The starting design is a 76-residue minibinder that lays its second and third helices against a winged helix-turn-helix transcriptional regulator from Methanobrevibacter. All structures and changes in binding described here are computed predictions, unconfirmed by measurement.

Target sequence: MTDEKNDGCCECNLTSEILENLPENEELEEISDIFKSIADPTRLKILFLLKNGELCVCEIFDALDKSQSTVSHHLHILKKEKIINGRKEGKWIYYKLNNPKILESINEFSKVAK

Starting design: QSLMEKLLAESKNAKSIVKNAKYFMHLFMLFLDYVFDNGLDELEEVKARIKQYDKENEIFLRIAKKAVREEKAANQ

Backbone model:
Amino acid sequence: MTDEKNDGCCECNLTSEILENLPENEELEEISDIFKSIADPTRLKILFLLKNGELCVCEIFDALDKSQSTVSHHLHILKKEKIINGRKEGKWIYYKLNNPKILESINEFSKVAK
Amino acid sequence: QSLMEKLLAESKNAKSIVKNAKYFMHLFMLFLDYVFDNGLDELEEVKARIKQYDKENEIFLRIAKKAVREEKAANQ
Repeated sequence: MTDEKNDGCCECNLTSEILENLPENEELEEISDIFKSIADPTRLKILFLLKNGELCVCEIFDALDKSQSTVSHHLHILKKEKIINGRKEGKWIYYKLNNPKILESINEFSKVAK
Repeated sequence: QSLMEKLLAESKNAKSIVKNAKYFMHLFMLFLDYVFDNGLDELEEVKARIKQYDKENEIFLRIAKKAVREEKAANQ
């Protein structure tokens, strides 16, 4: 006699196929970190500012009603997760989206959640 | 004498004020990029310097905006 009499609940959907197709925990953590990095209204605004291409940091700062240190902190968070890319050209810092399709994904997500 | 004060003293007209304000802003952003990339923002001396530069940058930007408005008024 084993626990096989009760080895599942009614309508249990945990098959070996479902378990085999789960993303790895490390992959799920990476996905979670991406969402955390964009879960801020200011960081979302930065992403949409970059929709048409690269901007100088001064242009990004000018569009936000925040201190330069606050803006720089937000840019660092996005850069650390590779959502945006920064490049230096002399004394100028430019930012762009690594993958502009992120904006389409954000918009589609907001539609589903409504 | 602070860098902001030196740059203001060198500025002769609205155009040079705006140019020097942008230069100050970009130097500050380079400093911030280095600080955050190296995790130095937790040091108290660095926090104090960031606060000082934030304040100075706000002042410089305000001066630059005023100079542009006054130049426009004079040219009408």

Binder helix 2 supplies most of the interface, from Tyr23 against target Lys91 to Phe36 and Asp37 beside target His76. Helix 3 adds contacts with target Phe61, Gln68 and Ser69. Every mutation is in the binder, and each variant is built on and compared with the current lead, initially the starting design.

What follows from p.His26Ile, which replaces a helix 2 histidine resting against target Cys58 and Trp92?

Result: The mutation is predicted to be strongly deleterious, and the starting design stays. No reliable binding arrangement emerges. A branched aliphatic side chain may fit poorly where a flat, polar ring sat.

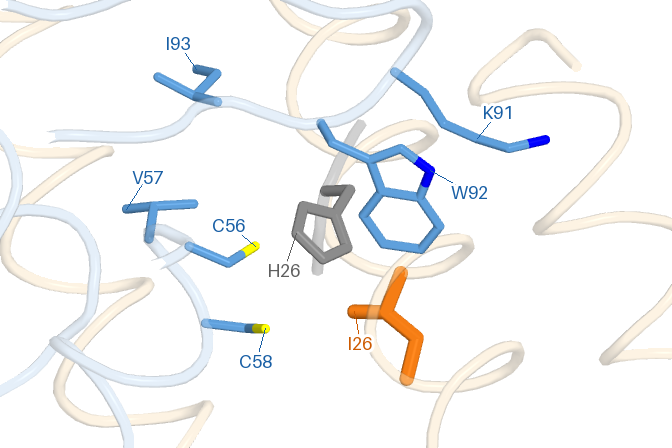
The p.His26Ile variant is laid onto the earlier pose, with the old side chain gray, the new one orange and target residues, including Cys58 and Trp92, blue. These views use one predicted model apiece and draw its polar contacts as dashes; a bond that most other predictions lack is treated as absent in the text.

How does p.Met29Gln fare, given that this helix 2 methionine lies against target Val57 and Gln68?

Result: It is expected to enhance affinity and becomes the current lead. Gln29 touches target Val57 and Ile93 and hydrogen-bonds to target Gln68 and Ser72. Its amide probably satisfies polar groups that methionine could not.

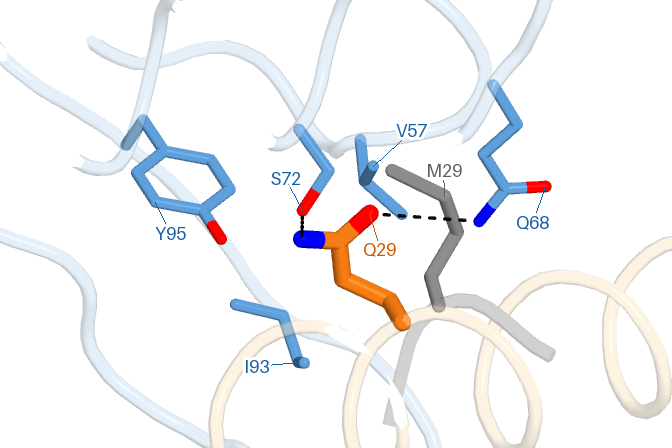
The p.Met29Gln site is shown with target Val57, Gln68, Ser72 and Ile93.

What happens when p.Tyr23Asp, p.Met25Phe and p.His26Gln are combined in helix 2? Tyr23 contacts target Lys91; Met25 meets target Val57, Cys58, Phe61 and Gln68; His26 sits against target Lys91, Trp92 and Ile93.

Result: The predicted effect is strongly negative, so the lead is unchanged. The binder cannot be placed with confidence, and no single mutation can be blamed.

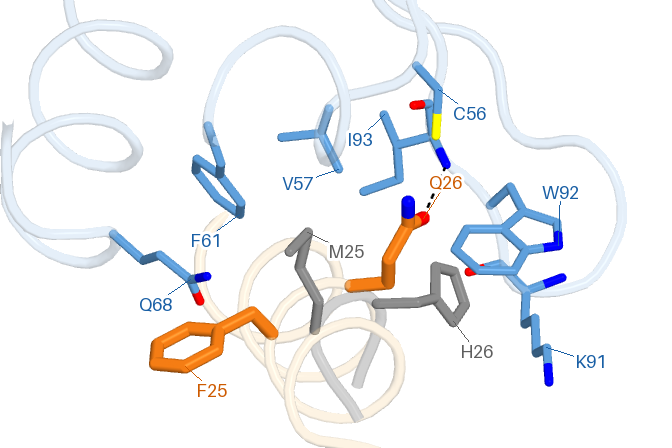
Mutations p.His26Gln and p.Met25Phe appear near target Phe61, Gln68 and Trp92.

Binder Phe28, Leu32 and Phe36 together cover target Gln68, Ser69, Ser72, His73 and His76. What do p.Phe28His, p.Leu32Ala and p.Phe36Ile do to this face of helix 2?

Result: The set is expected to reduce affinity sharply and is dropped. No dependable complex is modelled, perhaps because the smaller side chains bury too little surface.

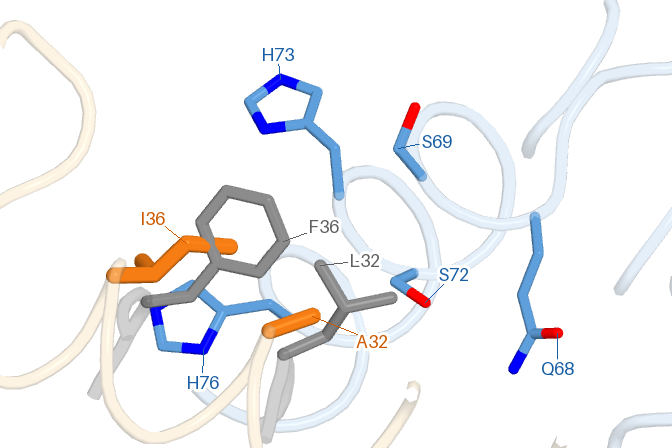
Mutations p.Phe36Ile and p.Leu32Ala are drawn with target Ser69, Ser72, His73 and His76.

In helix 3, Lys65 forms a salt bridge with target Asp62. What is the effect of p.Lys65Tyr?

Result: The change is predicted to be neutral, and Lys65 stays. Tyrosine only grazes target Asp62, suggesting that the salt bridge contributes little.

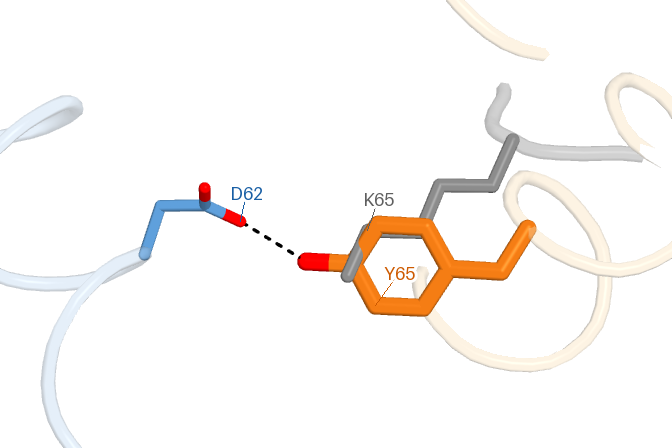
The p.Lys65Tyr site is shown beside target Asp62.

Also in helix 3, Asp54 hydrogen-bonds to the backbone and side chain of target Ser69. How does p.Asp54Ser compare?

Result: It is predicted to be deleterious and is not kept. Serine loses these bonds and merely brushes target Ser67, probably being too short to replace the carboxylate. Elsewhere, binder His26 loses contact with target Lys91, while binder Asp37 gains a salt bridge to target Lys79.

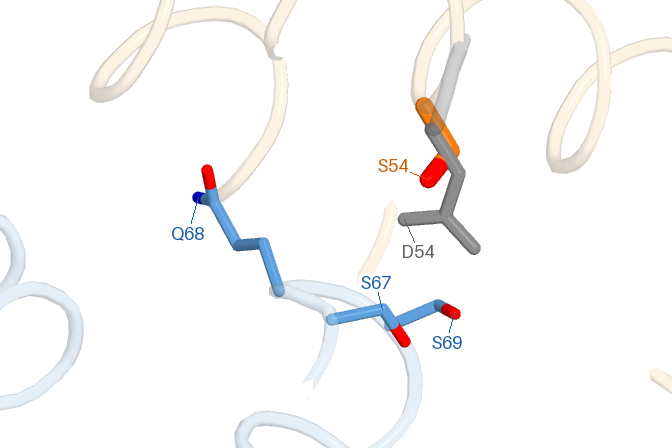
The p.Asp54Ser site appears with target Ser67, Gln68 and Ser69.

What about p.Asp37Gly, at a helix 2 residue hydrogen-bonded to target His76?

Result: The predicted effect is strongly negative, and Asp37 stays. The binder's placement becomes uncertain. Losing the carboxylate may matter, and glycine could also loosen the helix.

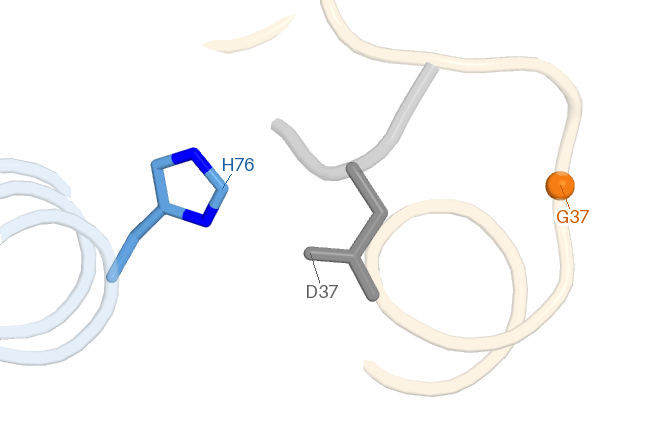
The p.Asp37Gly variant is overlaid on the earlier pose beside target His76.

Ile50 in helix 3 makes glancing contact with target Ser69. What does p.Ile50Val change?

Result: Affinity is expected to stay about the same, so the lead stands. Valine is similarly peripheral. Binder Asp54 gains packing against target Ser69, while binder Asp37 loses its hydrogen bond to target His76.

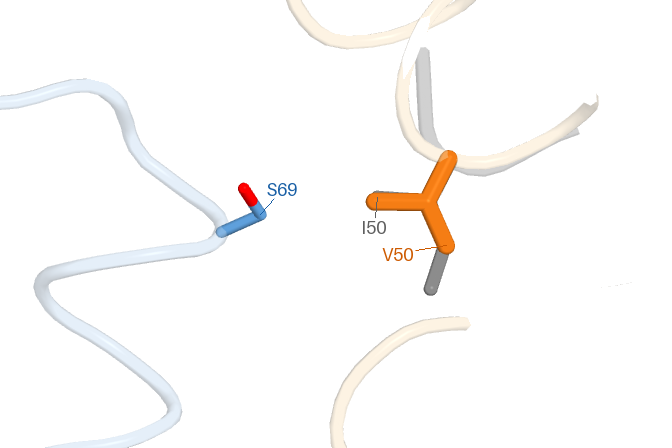
The p.Ile50Val site is drawn with target Ser69.

Lys19 in helix 2 only just reaches target Trp92. What does p.Lys19Tyr do?

Result: This variant is predicted to be beneficial and becomes the current lead. Tyr19 lies against target Trp92 and hydrogen-bonds to target Lys91, and binder Tyr23 now meets that tryptophan too. Aromatic packing is the likely gain.

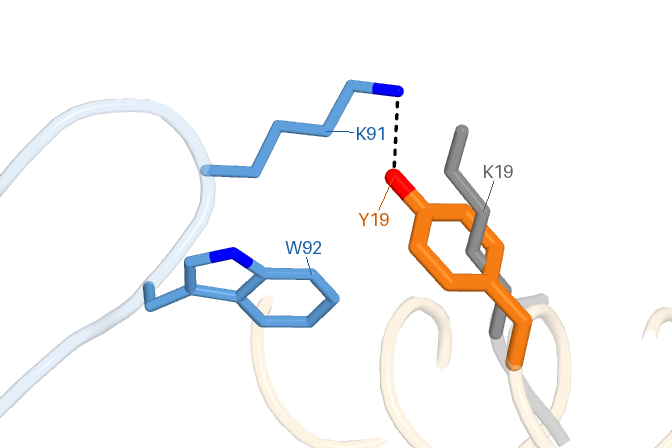
The p.Lys19Tyr site is shown with target Lys91 and Trp92.

In this lead, binder His26 contacts target Val57, Trp92 and Ile93, hydrogen-bonding to the Ile93 backbone. How does p.His26Tyr fare?

Result: It is expected to reduce affinity greatly, and His26 stays. No convincing pose is found. Since isoleucine also fares badly, the site seems to need histidine's particular size and hydrogen bonding.

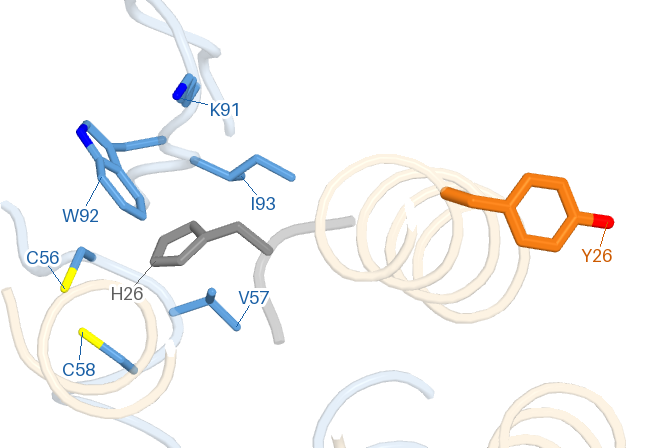
The p.His26Tyr variant is superimposed on the earlier pose near target Val57, Trp92 and Ile93.

What comes of combining p.Tyr23Val, p.Gln29Asn and p.Asp33Ile in helix 2? Tyr23 touches target Lys91 and Trp92, Gln29 hydrogen-bonds to target Gln68, Ser72 and Tyr95, and Asp33 pairs with target Lys79.

Result: The combination is predicted to be deleterious and is set aside. Val23 misses target Trp92, Asn29 hydrogen-bonds only to target Ser72, and the salt bridge disappears. Binder Tyr19 also loses its bond to target Lys91. Any of these losses could contribute.

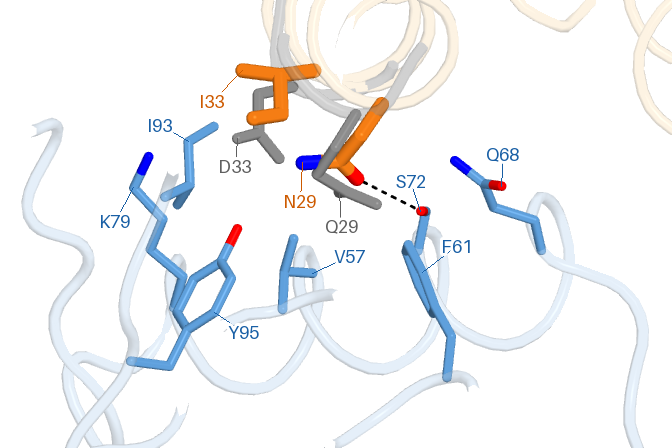
Mutations p.Gln29Asn and p.Asp33Ile appear with target Ser72, Lys79, Ile93 and Tyr95.

What if p.Gln29Glu alone puts a carboxylate in place of the amide bonded to target Gln68, Ser72 and Tyr95?

Result: The predicted effect is negative, leaving the lead unchanged. Glu29 keeps the other contacts but loses the bond to target Gln68. That loss, or partial burial of a charge, may be costly in these surroundings.

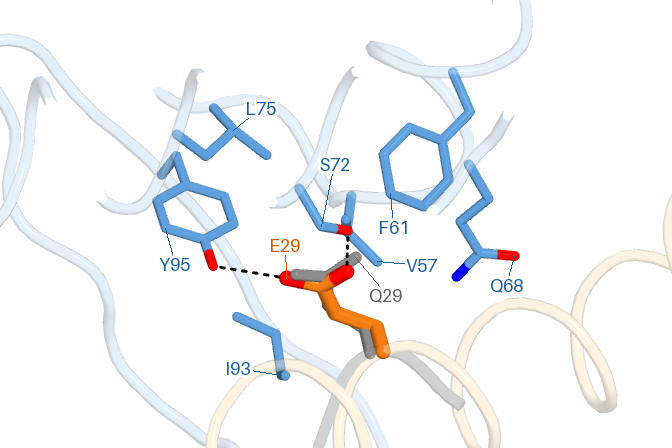
The p.Gln29Glu site is drawn with target Val57, Gln68, Ser72 and Tyr95.

Binder Phe28 leans on target Gln68. What follows from p.Phe28Thr?

Result: The mutation is predicted to be neutral and is not carried forward. Threonine hydrogen-bonds to the same glutamine, which may offset the lost ring contact.

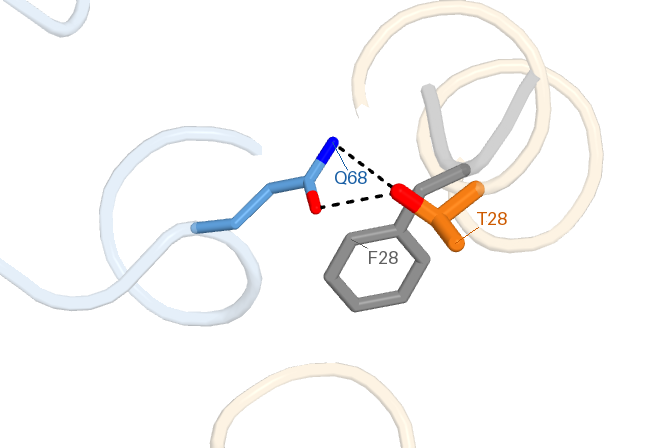
The p.Phe28Thr site appears beside target Gln68.

How do p.Gln29Glu, p.Asp33Val and p.Asn57Ala act together? Gln29 bonds to target Gln68, Ser72 and Tyr95, Asp33 pairs with target Lys79, and Asn57 in helix 3 hydrogen-bonds to target Gln68.

Result: The variant is expected to enhance affinity and becomes the current lead. Glu29 bonds to target Ser72 and Tyr95, Val33 and Ala57 make only faint contacts, and binder Asp54 gains packing against target Ser67. These contacts do not readily explain the gain. Removing nearby Asp33 might make the charge on Glu29 easier to accommodate, but no mutation can be credited individually.

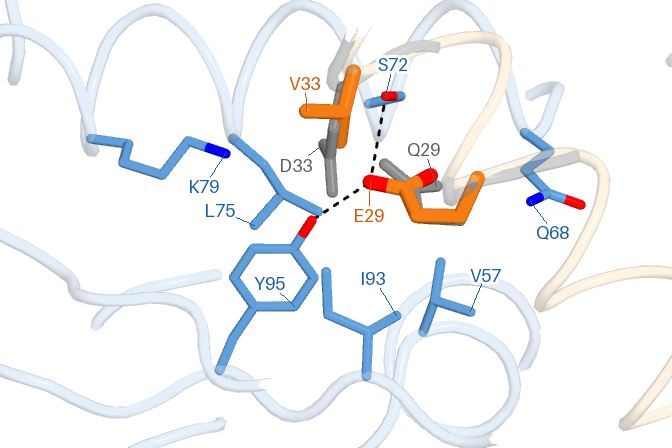
Mutations p.Gln29Glu and p.Asp33Val are shown with target Ser72, Lys79 and Tyr95.

Binder Asp37 now only skims target His76. What is the effect of p.Asp37Leu?

Result: It is predicted to be strongly deleterious, and the lead stands. The complex cannot be modelled reliably. Both leucine and glycine fare badly, suggesting a need for polarity or charge that the sparse contacts do not explain.

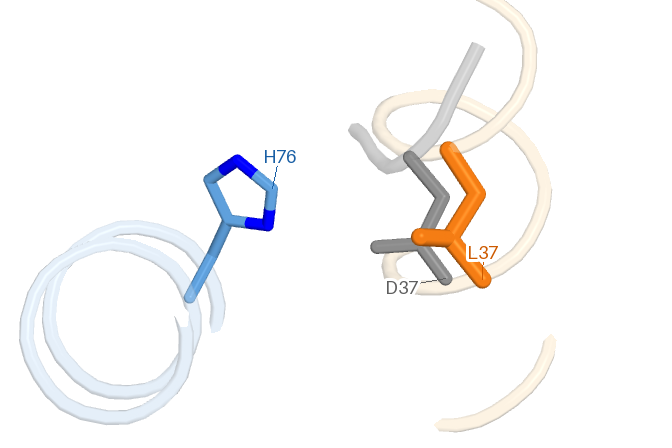
The p.Asp37Leu variant is laid onto the earlier pose beside target His76.

Binder Tyr19 rests on target Trp92 and hydrogen-bonds to target Lys91. How does p.Tyr19Trp compare?

Result: The predicted effect is neutral, so Tyr19 stays. Tryptophan keeps the packing without the hydrogen bond, implying that the aromatic contact matters more. Binder His26 also trades its contacts with target Lys91 for packing against target Val57.

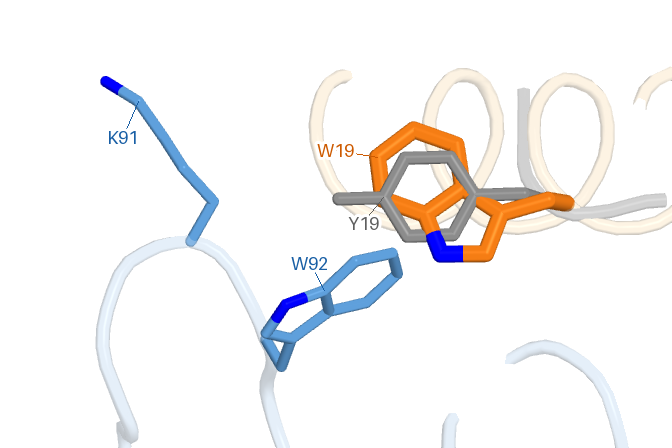
The p.Tyr19Trp site is drawn with target Lys91 and Trp92.

The best design overall carries p.Lys19Tyr, p.Met29Glu, p.Asp33Val and p.Asn57Ala, and its predicted improvement over the start is large.

Final design: QSLMEKLLAESKNAKSIVYNAKYFMHLFELFLVYVFDNGLDELEEVKARIKQYDKEAEIFLRIAKKAVREEKAANQ

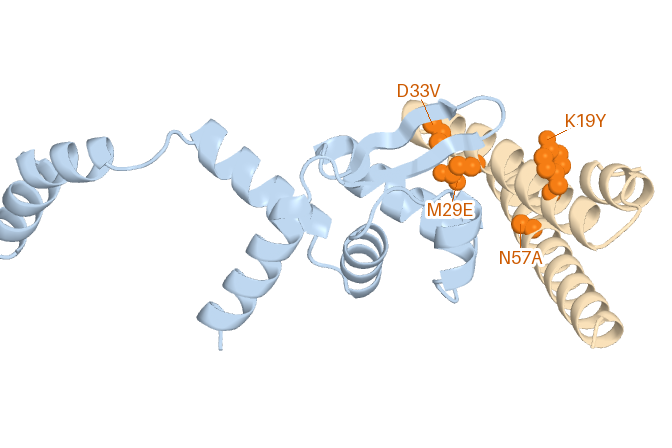
The whole final complex is shown with the target pale blue, the binder pale orange and side chains that differ from the start as orange spheres.

Against this target, the predictions favor an aromatic residue at binder position 19 beside target Trp92, histidine at 26 against target Lys91, Trp92 and Ile93, and aspartate at 54 bonded to target Ser69. Binder position 29 suits a long polar side chain reaching target Ser72 and Tyr95: glutamine, or glutamate when accompanied by Val33 and Ala57. Binder Tyr23, Met25, Leu32 and Phe36 provide packing that seems worth keeping, although they are changed only in groups. Positions 28, 50 and 65 tolerate the single substitutions tried. The predictions argue against replacing His26, shortening Asp54, introducing Glu29 on its own, or exchanging Asp37 for glycine or leucine.